The target is a heavy metal transport/detoxification protein from Cyanobacteriota.

Target sequence, possibly a single domain: MALKLNVPTLDNSDAADTIKSVILSSEPDTKIDVDLDSKTITLDGEASEETYKQLIEAAGYNISTK

Starting nanobody, numbered sequentially along the chain: QVQLQESGGGLVQAGGSLRLSCAASGNVFSTAIRGWYRQAPGKEREFVAGILGNGITNYADSVKGRFTISRDNAKNTVYLQMNSLKPEDTAVYYCAVVQKVPGSKHDVYTYWGQGTQVTVSS

The predicted pose of the binder on its target:
Amino acid sequence: MALKLNVPTLDNSDAADTIKSVILSSEPDTKIDVDLDSKTITLDGEASEETYKQLIEAAGYNISTK
Amino acid sequence: QVQLQESGGGLVQAGGSLRLSCAASGNVFSTAIRGWYRQAPGKEREFVAGILGNGITNYADSVKGRFTISRDNAKNTVYLQMNSLKPEDTAVYYCAVVQKVPGSKHDVYTYWGQGTQVTVSS
């Protein structure tokens, strides 16, 4: 089941590439889809929502809670 | 368990340089993500620089070209070289380590240092 997160600071493809690199360094089997228009990231993998949020924040990007 | 200790902060003139160090004690995995953050008075903590377990680095736009993150895995230490410092770089600088929780396949935990003050005078 895919997890969809809002990342308001996801402004360009460089940000998307950074977030992908951080997530894949910890969770290499995660499927990642990035939508720059809606500033959302769809994640399909075995890690929890909290784990993915911590990894995105470790990449220097914010997760919207609402 | 991981404990982080920052050092190298202080007062410096604009245009000057400082090198921050963050020594970790405990088991820091080679795959750990290491980063530097900063918080100025009245502002939210913001990302400065990060380095992945595979060595890929990333920087906030405000510091690109001036700051360099690096690490020494043998010493369990991450560094932030800060050049061409500006008054707006004044903040408390925190290091962080994000890594897998021992015994967990997928859980991660973020360890934070206590912070080191950097003050850049004009």

All structures and binding outcomes here come from a model, and none has been measured.

Q: Step 1 takes the starting nanobody as the reference, meaning the best design so far, and changes N to H at position 58 and T to L at position 110. In CDR2, N58 rests on target T18 and hydrogen bonds to the backbone of target A59, while T110 in CDR3 grazes target Q54. What happens?

A: Predicted binding is essentially unchanged, and neither edit is kept. H58 preserves both interactions and adds packing against target A59, and L110 stays marginal. Histidine can donate a hydrogen bond, which probably lets it stand in for asparagine.

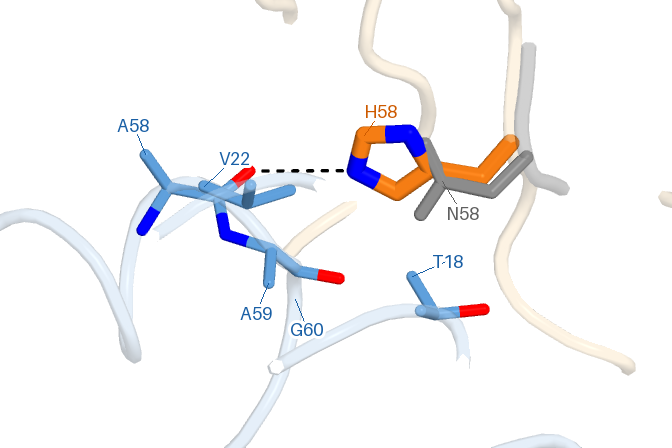
N to H at position 58, with the old side chain gray, the new one orange, and target residues including T18 and A59 blue. Each close-up shows one of several predicted models, with close polar atoms joined by dashes; the text follows the consensus of the predictions, so the two can differ.

Q: Step 2 changes H to N at position 106 and V to N at position 108, both in CDR3. H106 hydrogen bonds to target E27 and E46, lies against them and A47, and bonds through its backbone to target T51. V108 sits on target T51 and Q54. How does the pair fare?

A: It is strongly disfavored by the calculation and is dropped. The model cannot place the binder reliably, so the new contacts are unknown. Losing the ring between two glutamates, the valine's nonpolar packing, or both could be responsible.

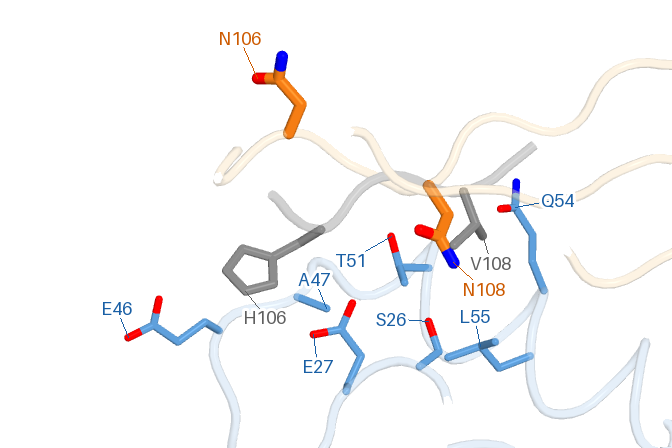
H to N at position 106 and V to N at position 108, with target E27, E46, T51 and Q54.

Q: Step 3 changes L to Y at position 52 and N to I at position 58. L52, in CDR2, contacts target S21 and V22, and N58 contacts target T18 and A59. What is the effect?

A: Predicted binding is about the same, so the reference stands. Y52 meets target V22 and A58, bonding to the latter's backbone, while I58 touches only target T18. Binder D107 gains hydrogen bonds to target S48 and T51, but binder F47, V98 and H106 give up contacts. The gains and losses may cancel.

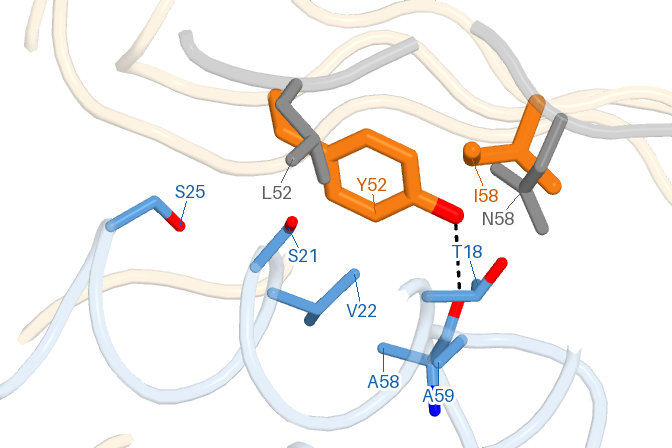
L to Y at position 52 and N to I at position 58, with target T18, V22, A58 and A59.

Q: Step 4 changes H to L at position 106 and V to Q at position 108. The histidine engages target E27, E46 and A47, and the valine covers target T51 and Q54. How does this compare?

A: The variant comes out far behind in the prediction and is discarded. Again no dependable bound structure emerges. Leucine's side chain cannot hydrogen bond to glutamates, and glutamine is longer and more polar than valine, so either edit could be at fault.

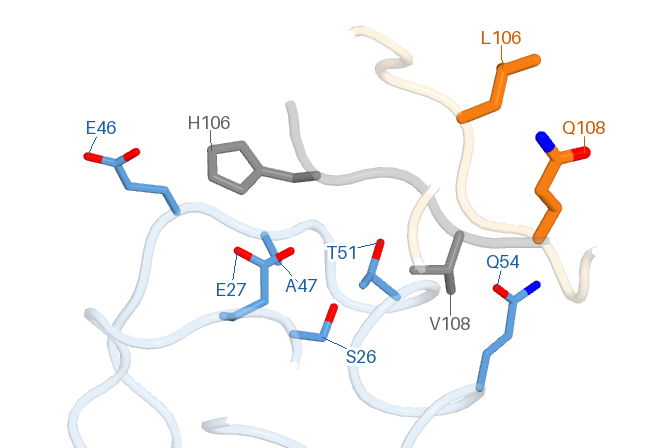
H to L at position 106 and V to Q at position 108, with target E27, E46, A47 and T51.

Q: Step 5 changes D to W at position 107, where the CDR3 aspartate only brushes target S48 and T51. What follows?

A: Predicted binding is greatly reduced, and aspartate stays. The binder's placement becomes uncertain. The bulky indole may not fit beside the target, or it may distort the loop that holds H106 and V108.

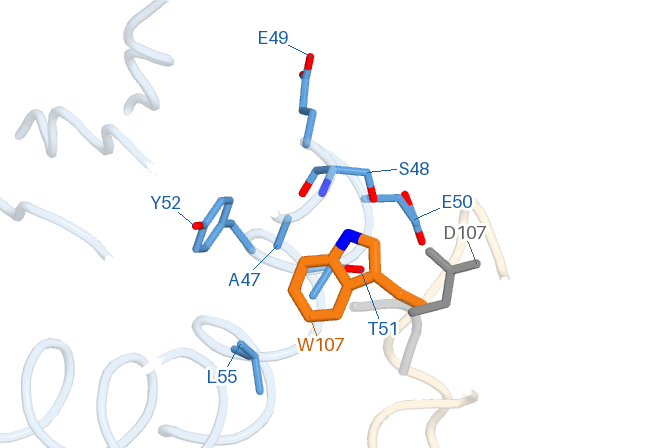
D to W at position 107, overlaid on the earlier design's pose, near target S48, E50 and T51.

Q: Step 6 changes L to F at position 52, where leucine leans on target S21 and V22. Where does this rank?

A: It comes out ahead in the prediction and becomes the reference. F52 spans target T18, V22 and A59, suggesting that its broad ring suits this largely nonpolar helical patch. Binder N58 trades packing on target T18 for a hydrogen bond to target Y61. The backbone bond to target T51 passes from H106 to V108, and the backbone of T110 bonds to target Q54.

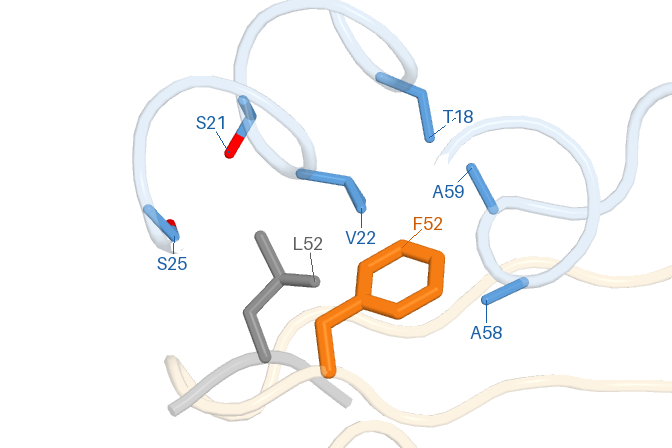
L to F at position 52, with target T18, S21, V22 and A59.

Q: Step 7 changes T to N at position 31 and Y to R at position 109. T31 in CDR1 has no lasting target contact, and Y109 in CDR3 skims target Q54. What does the model return?

A: Predicted binding is improved, and both edits enter the reference. N31 still lacks a lasting contact, and R109 hardly reaches target Q54. The contacts do not explain the gain, and neither edit can be credited alone.

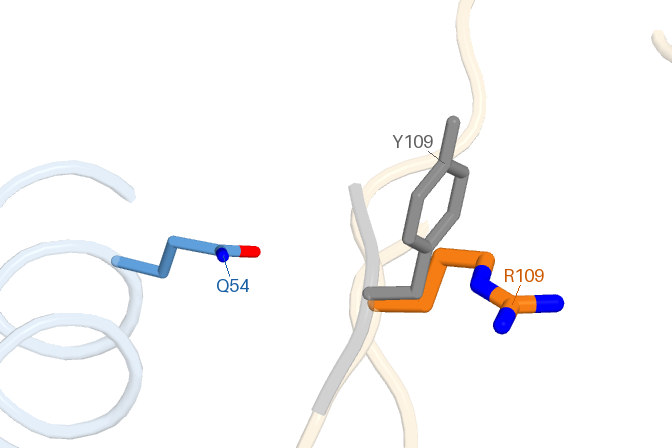
Y to R at position 109, beside target Q54.

Q: Step 8 changes N to Y at position 58 and K to Y at position 100. N58 hydrogen bonds to target A59 and Y61. K100, in CDR3, lies against target S26, bonds to its backbone and forms a salt bridge with target E27. How do the tyrosines do?

A: The calculation strongly disfavors them, and neither is kept. Y58 contacts target T18, A58 and A59, but bonds to the A58 backbone in place of the former partners. Y100 hydrogen bonds to target S26 and E27 without a salt bridge, and binder I33, F47 and F52 lose some packing. The missing charge and crowding at position 58 are both plausible causes.

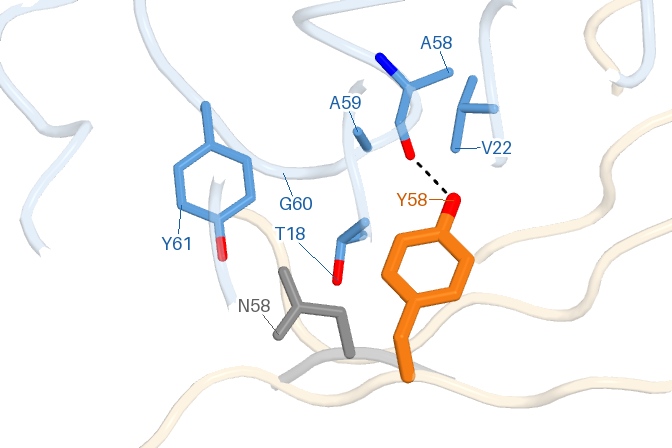
N to Y at position 58, with target T18, A58, A59 and Y61.

Q: Step 9 changes N to S at position 54 and T to N at position 110. Binder N54, in CDR2, hydrogen bonds to target S21, and T110 now bonds to target Q54 through both backbone and side chain. What is the result?

A: Predicted binding is reduced, so the reference holds. S54 has no stable contact, N110 only grazes target Q54, and the backbone bond to target T51 returns from V108 to H106. Both replacements are polar, but their shapes may not suit the original bonds.

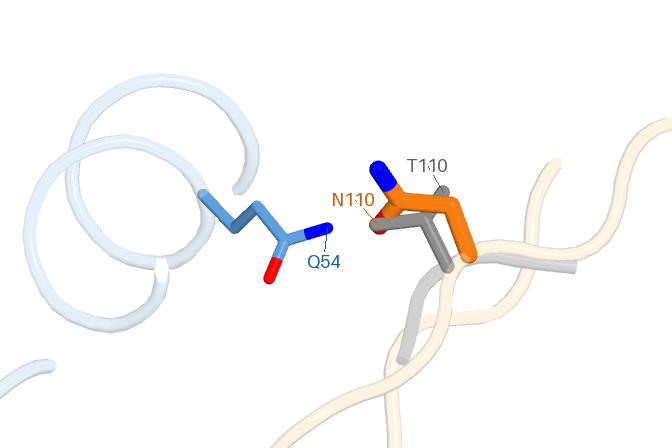
T to N at position 110, beside target Q54.

Q: Step 10 changes only T to I at position 110, the threonine that hydrogen bonds to target Q54. How does it fare?

A: It comes out behind in the prediction and is set aside. I110 makes no lasting contact, and the bond to target T51 again moves to H106. Isoleucine is branched like threonine but larger and without a hydroxyl, so it may seat this end of the loop less well.

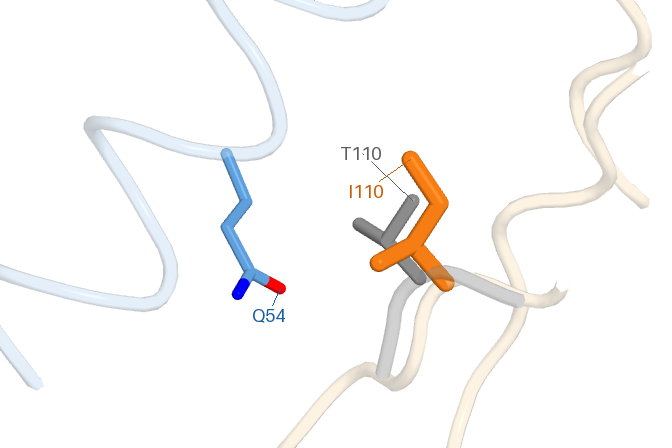
T to I at position 110, beside target Q54.

Q: Step 11 changes K to T at position 100, where lysine contacts target S26 and pairs with target E27. What happens?

A: The edit is disfavored by the calculation, and lysine stays. T100 holds on to neither partner. Threonine is probably too short to reach, and it has no positive charge to offer the glutamate.

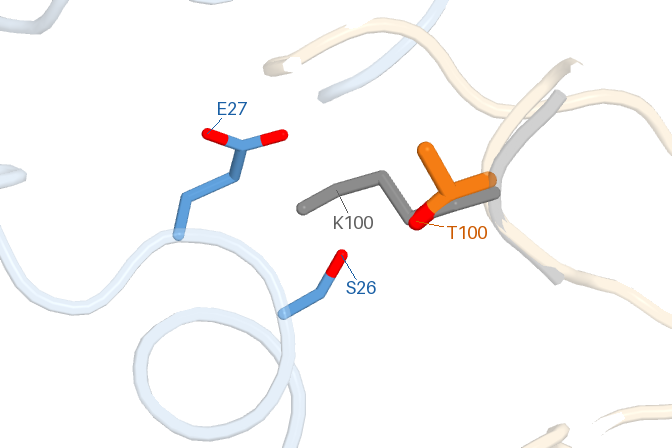
K to T at position 100, with target S26 and E27.

Q: Step 12 changes D to S at position 107, where aspartate now hydrogen bonds to target S48 and T51. What is the effect?

A: Predicted binding is roughly unchanged, and the edit is not adopted. S107 merely brushes target T51, whose bond to the binder backbone shifts to H106, and T110 loses its bonds to target Q54. These hydrogen bonds appear dispensable here, which cautions against blaming step 10 on lost bonds alone.

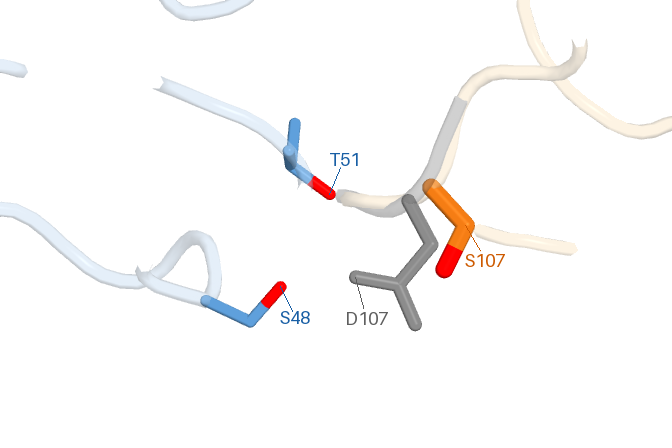
D to S at position 107, with target S48 and T51.

Q: Step 13 changes F to M at position 52 and V to W at position 108. F52 covers target T18, V22 and A59, and V108 rests on target T51 and Q54. Where does the pair rank?

A: It falls behind in the prediction and is dropped. M52 touches only target V22. W108 reaches target S26, T51 and L55 and hydrogen bonds to E27, but binder N54, N58 and K100 lose bonds to target S21, Y61 and S26, respectively. Thinner packing at position 52 or crowding of K100 may outweigh the new contacts.

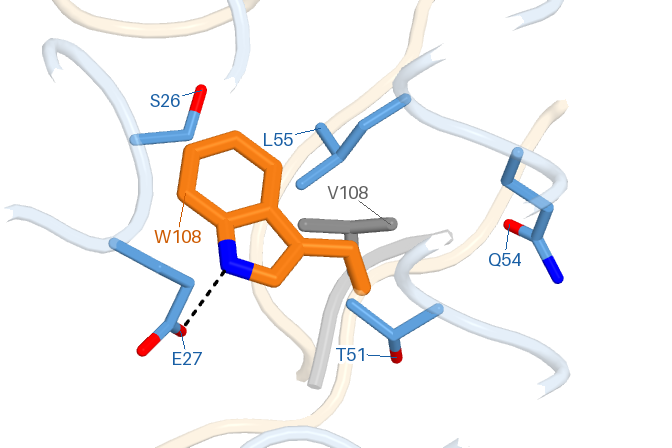
V to W at position 108, with target S26, E27, T51 and L55.

Q: Step 14 changes N to K at position 58 and K to N at position 100. N58 bonds to target A59 and Y61, and K100 to target S26 and E27. What does the swap do?

A: Predicted binding is sharply reduced, and the reference stays. K58 simply lies against target Y61, while N100 hydrogen bonds to target S26 with no salt bridge. As in step 8, both sites lose their original bonding, which probably explains the drop, though their shares cannot be separated.

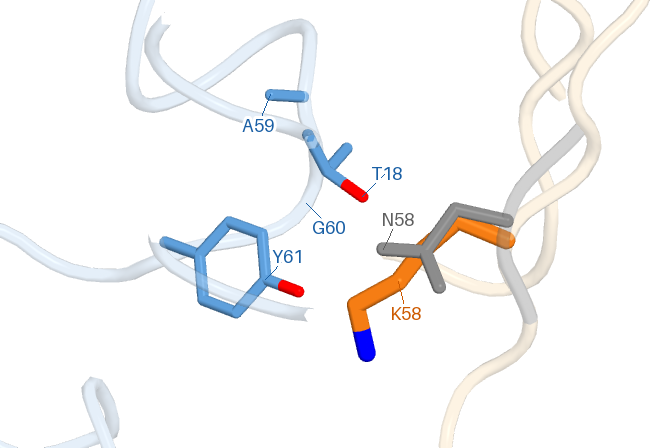
N to K at position 58, with target T18, A59, G60 and Y61.

Q: Step 15 changes F to L at position 52, putting the starting residue where the ring meets target T18, V22 and A59. How does it compare?

A: The calculation disfavors leucine, so phenylalanine remains. L52 contacts only target V22. Binder I33 loses its packing on target A58, and binder N54 and N58 lose their bonds to target S21 and Y61. The ring may therefore also help position its neighbors.

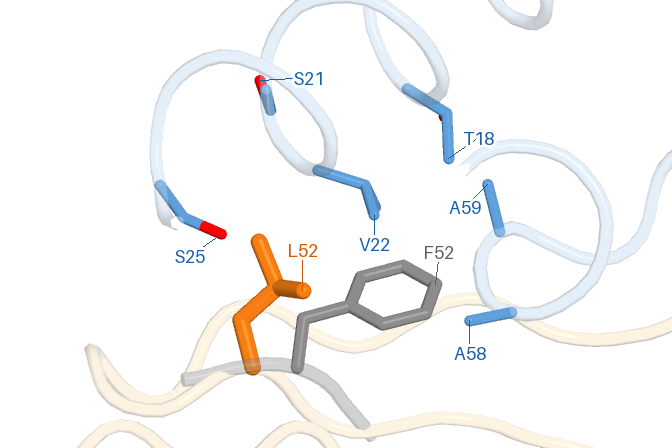
F to L at position 52, with target T18, V22 and A59.

Q: Step 16 changes I to G at position 56 and D to E at position 107. I56, in CDR2, has no persistent target contact, and D107 hydrogen bonds to target S48 and T51. What is the outcome?

A: The pair is favored by the calculation and joins the reference. E107 keeps those bonds, packs against target S48 and bonds to its backbone too. G56 makes no lasting contact, and binder N54 loses its bond to target S21. Glutamate's extra reach may help, but so may glycine's effect on loop shape.

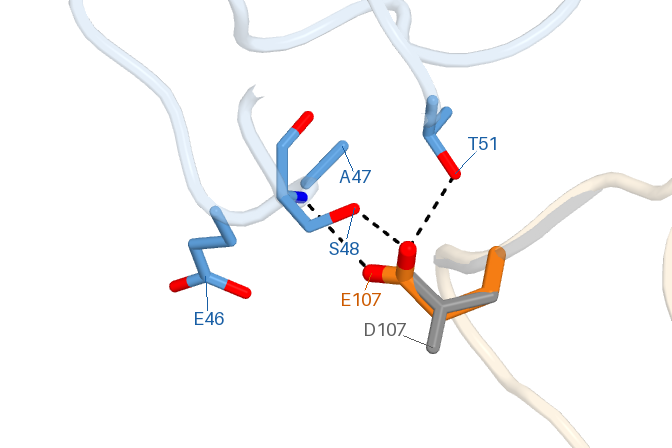
D to E at position 107, with target A47, S48 and T51.

Q: Step 17 changes F to Q at position 52, where phenylalanine lies across target T18, V22 and A59. What follows?

A: Predicted binding is reduced, and the edit is left out. Q52 touches target V22 and hydrogen bonds to target S21, while binder N58 loses its bond to target Y61. A new polar contact apparently cannot replace the ring's wider packing.

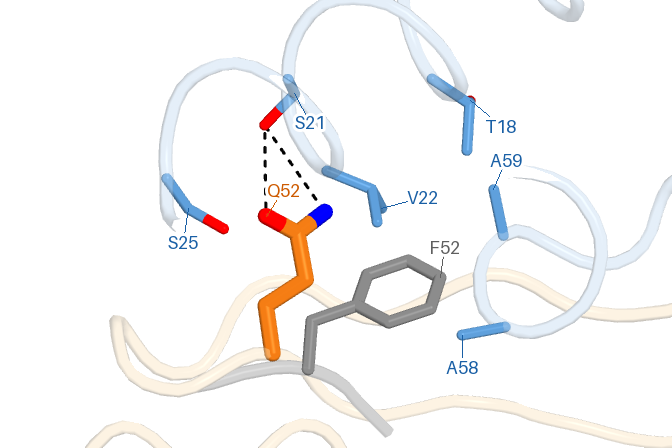
F to Q at position 52, with target T18, S21, V22 and A59.

The best design overall comes out far ahead of the start in the prediction, and its interface is modelled with confidence. It carries T to N at position 31, L to F at position 52, I to G at position 56, D to E at position 107 and Y to R at position 109.

Final sequence: QVQLQESGGGLVQAGGSLRLSCAASGNVFSNAIRGWYRQAPGKEREFVAGIFGNGGTNYADSVKGRFTISRDNAKNTVYLQMNSLKPEDTAVYYCAVVQKVPGSKHEVRTYWGQGTQVTVSS

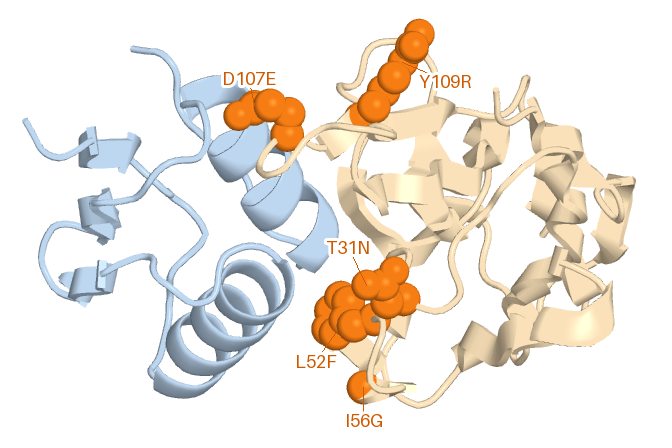
The whole final complex, with the target pale blue, the binder pale orange and side chains that differ from the start as orange spheres.

Against this target, the predictions favor phenylalanine at binder position 52, covering target T18, V22 and A59, over leucine or glutamine. At position 58 they suggest a compact hydrogen bonding residue such as asparagine, facing target A59 and Y61. Binder I33 and V98 pack on target A58, binder F47 meets target A59 and G60, and binder Y37 bonds to the backbone of target E57, though no step tests these positions.

In CDR3, the predictions favor a long, positive lysine at position 100 for target S26 and E27, and threonine at 110 beside target Q54. They also favor keeping histidine at 106 between target E27 and E46 together with a small, nonpolar valine at 108 on target T51, Q54 and L55. Position 107 accepts serine or aspartate, with glutamate in the best design. The changes they most strongly disfavor are tryptophan at 107 and the paired replacements tried at 106 and 108 or at 58 and 100.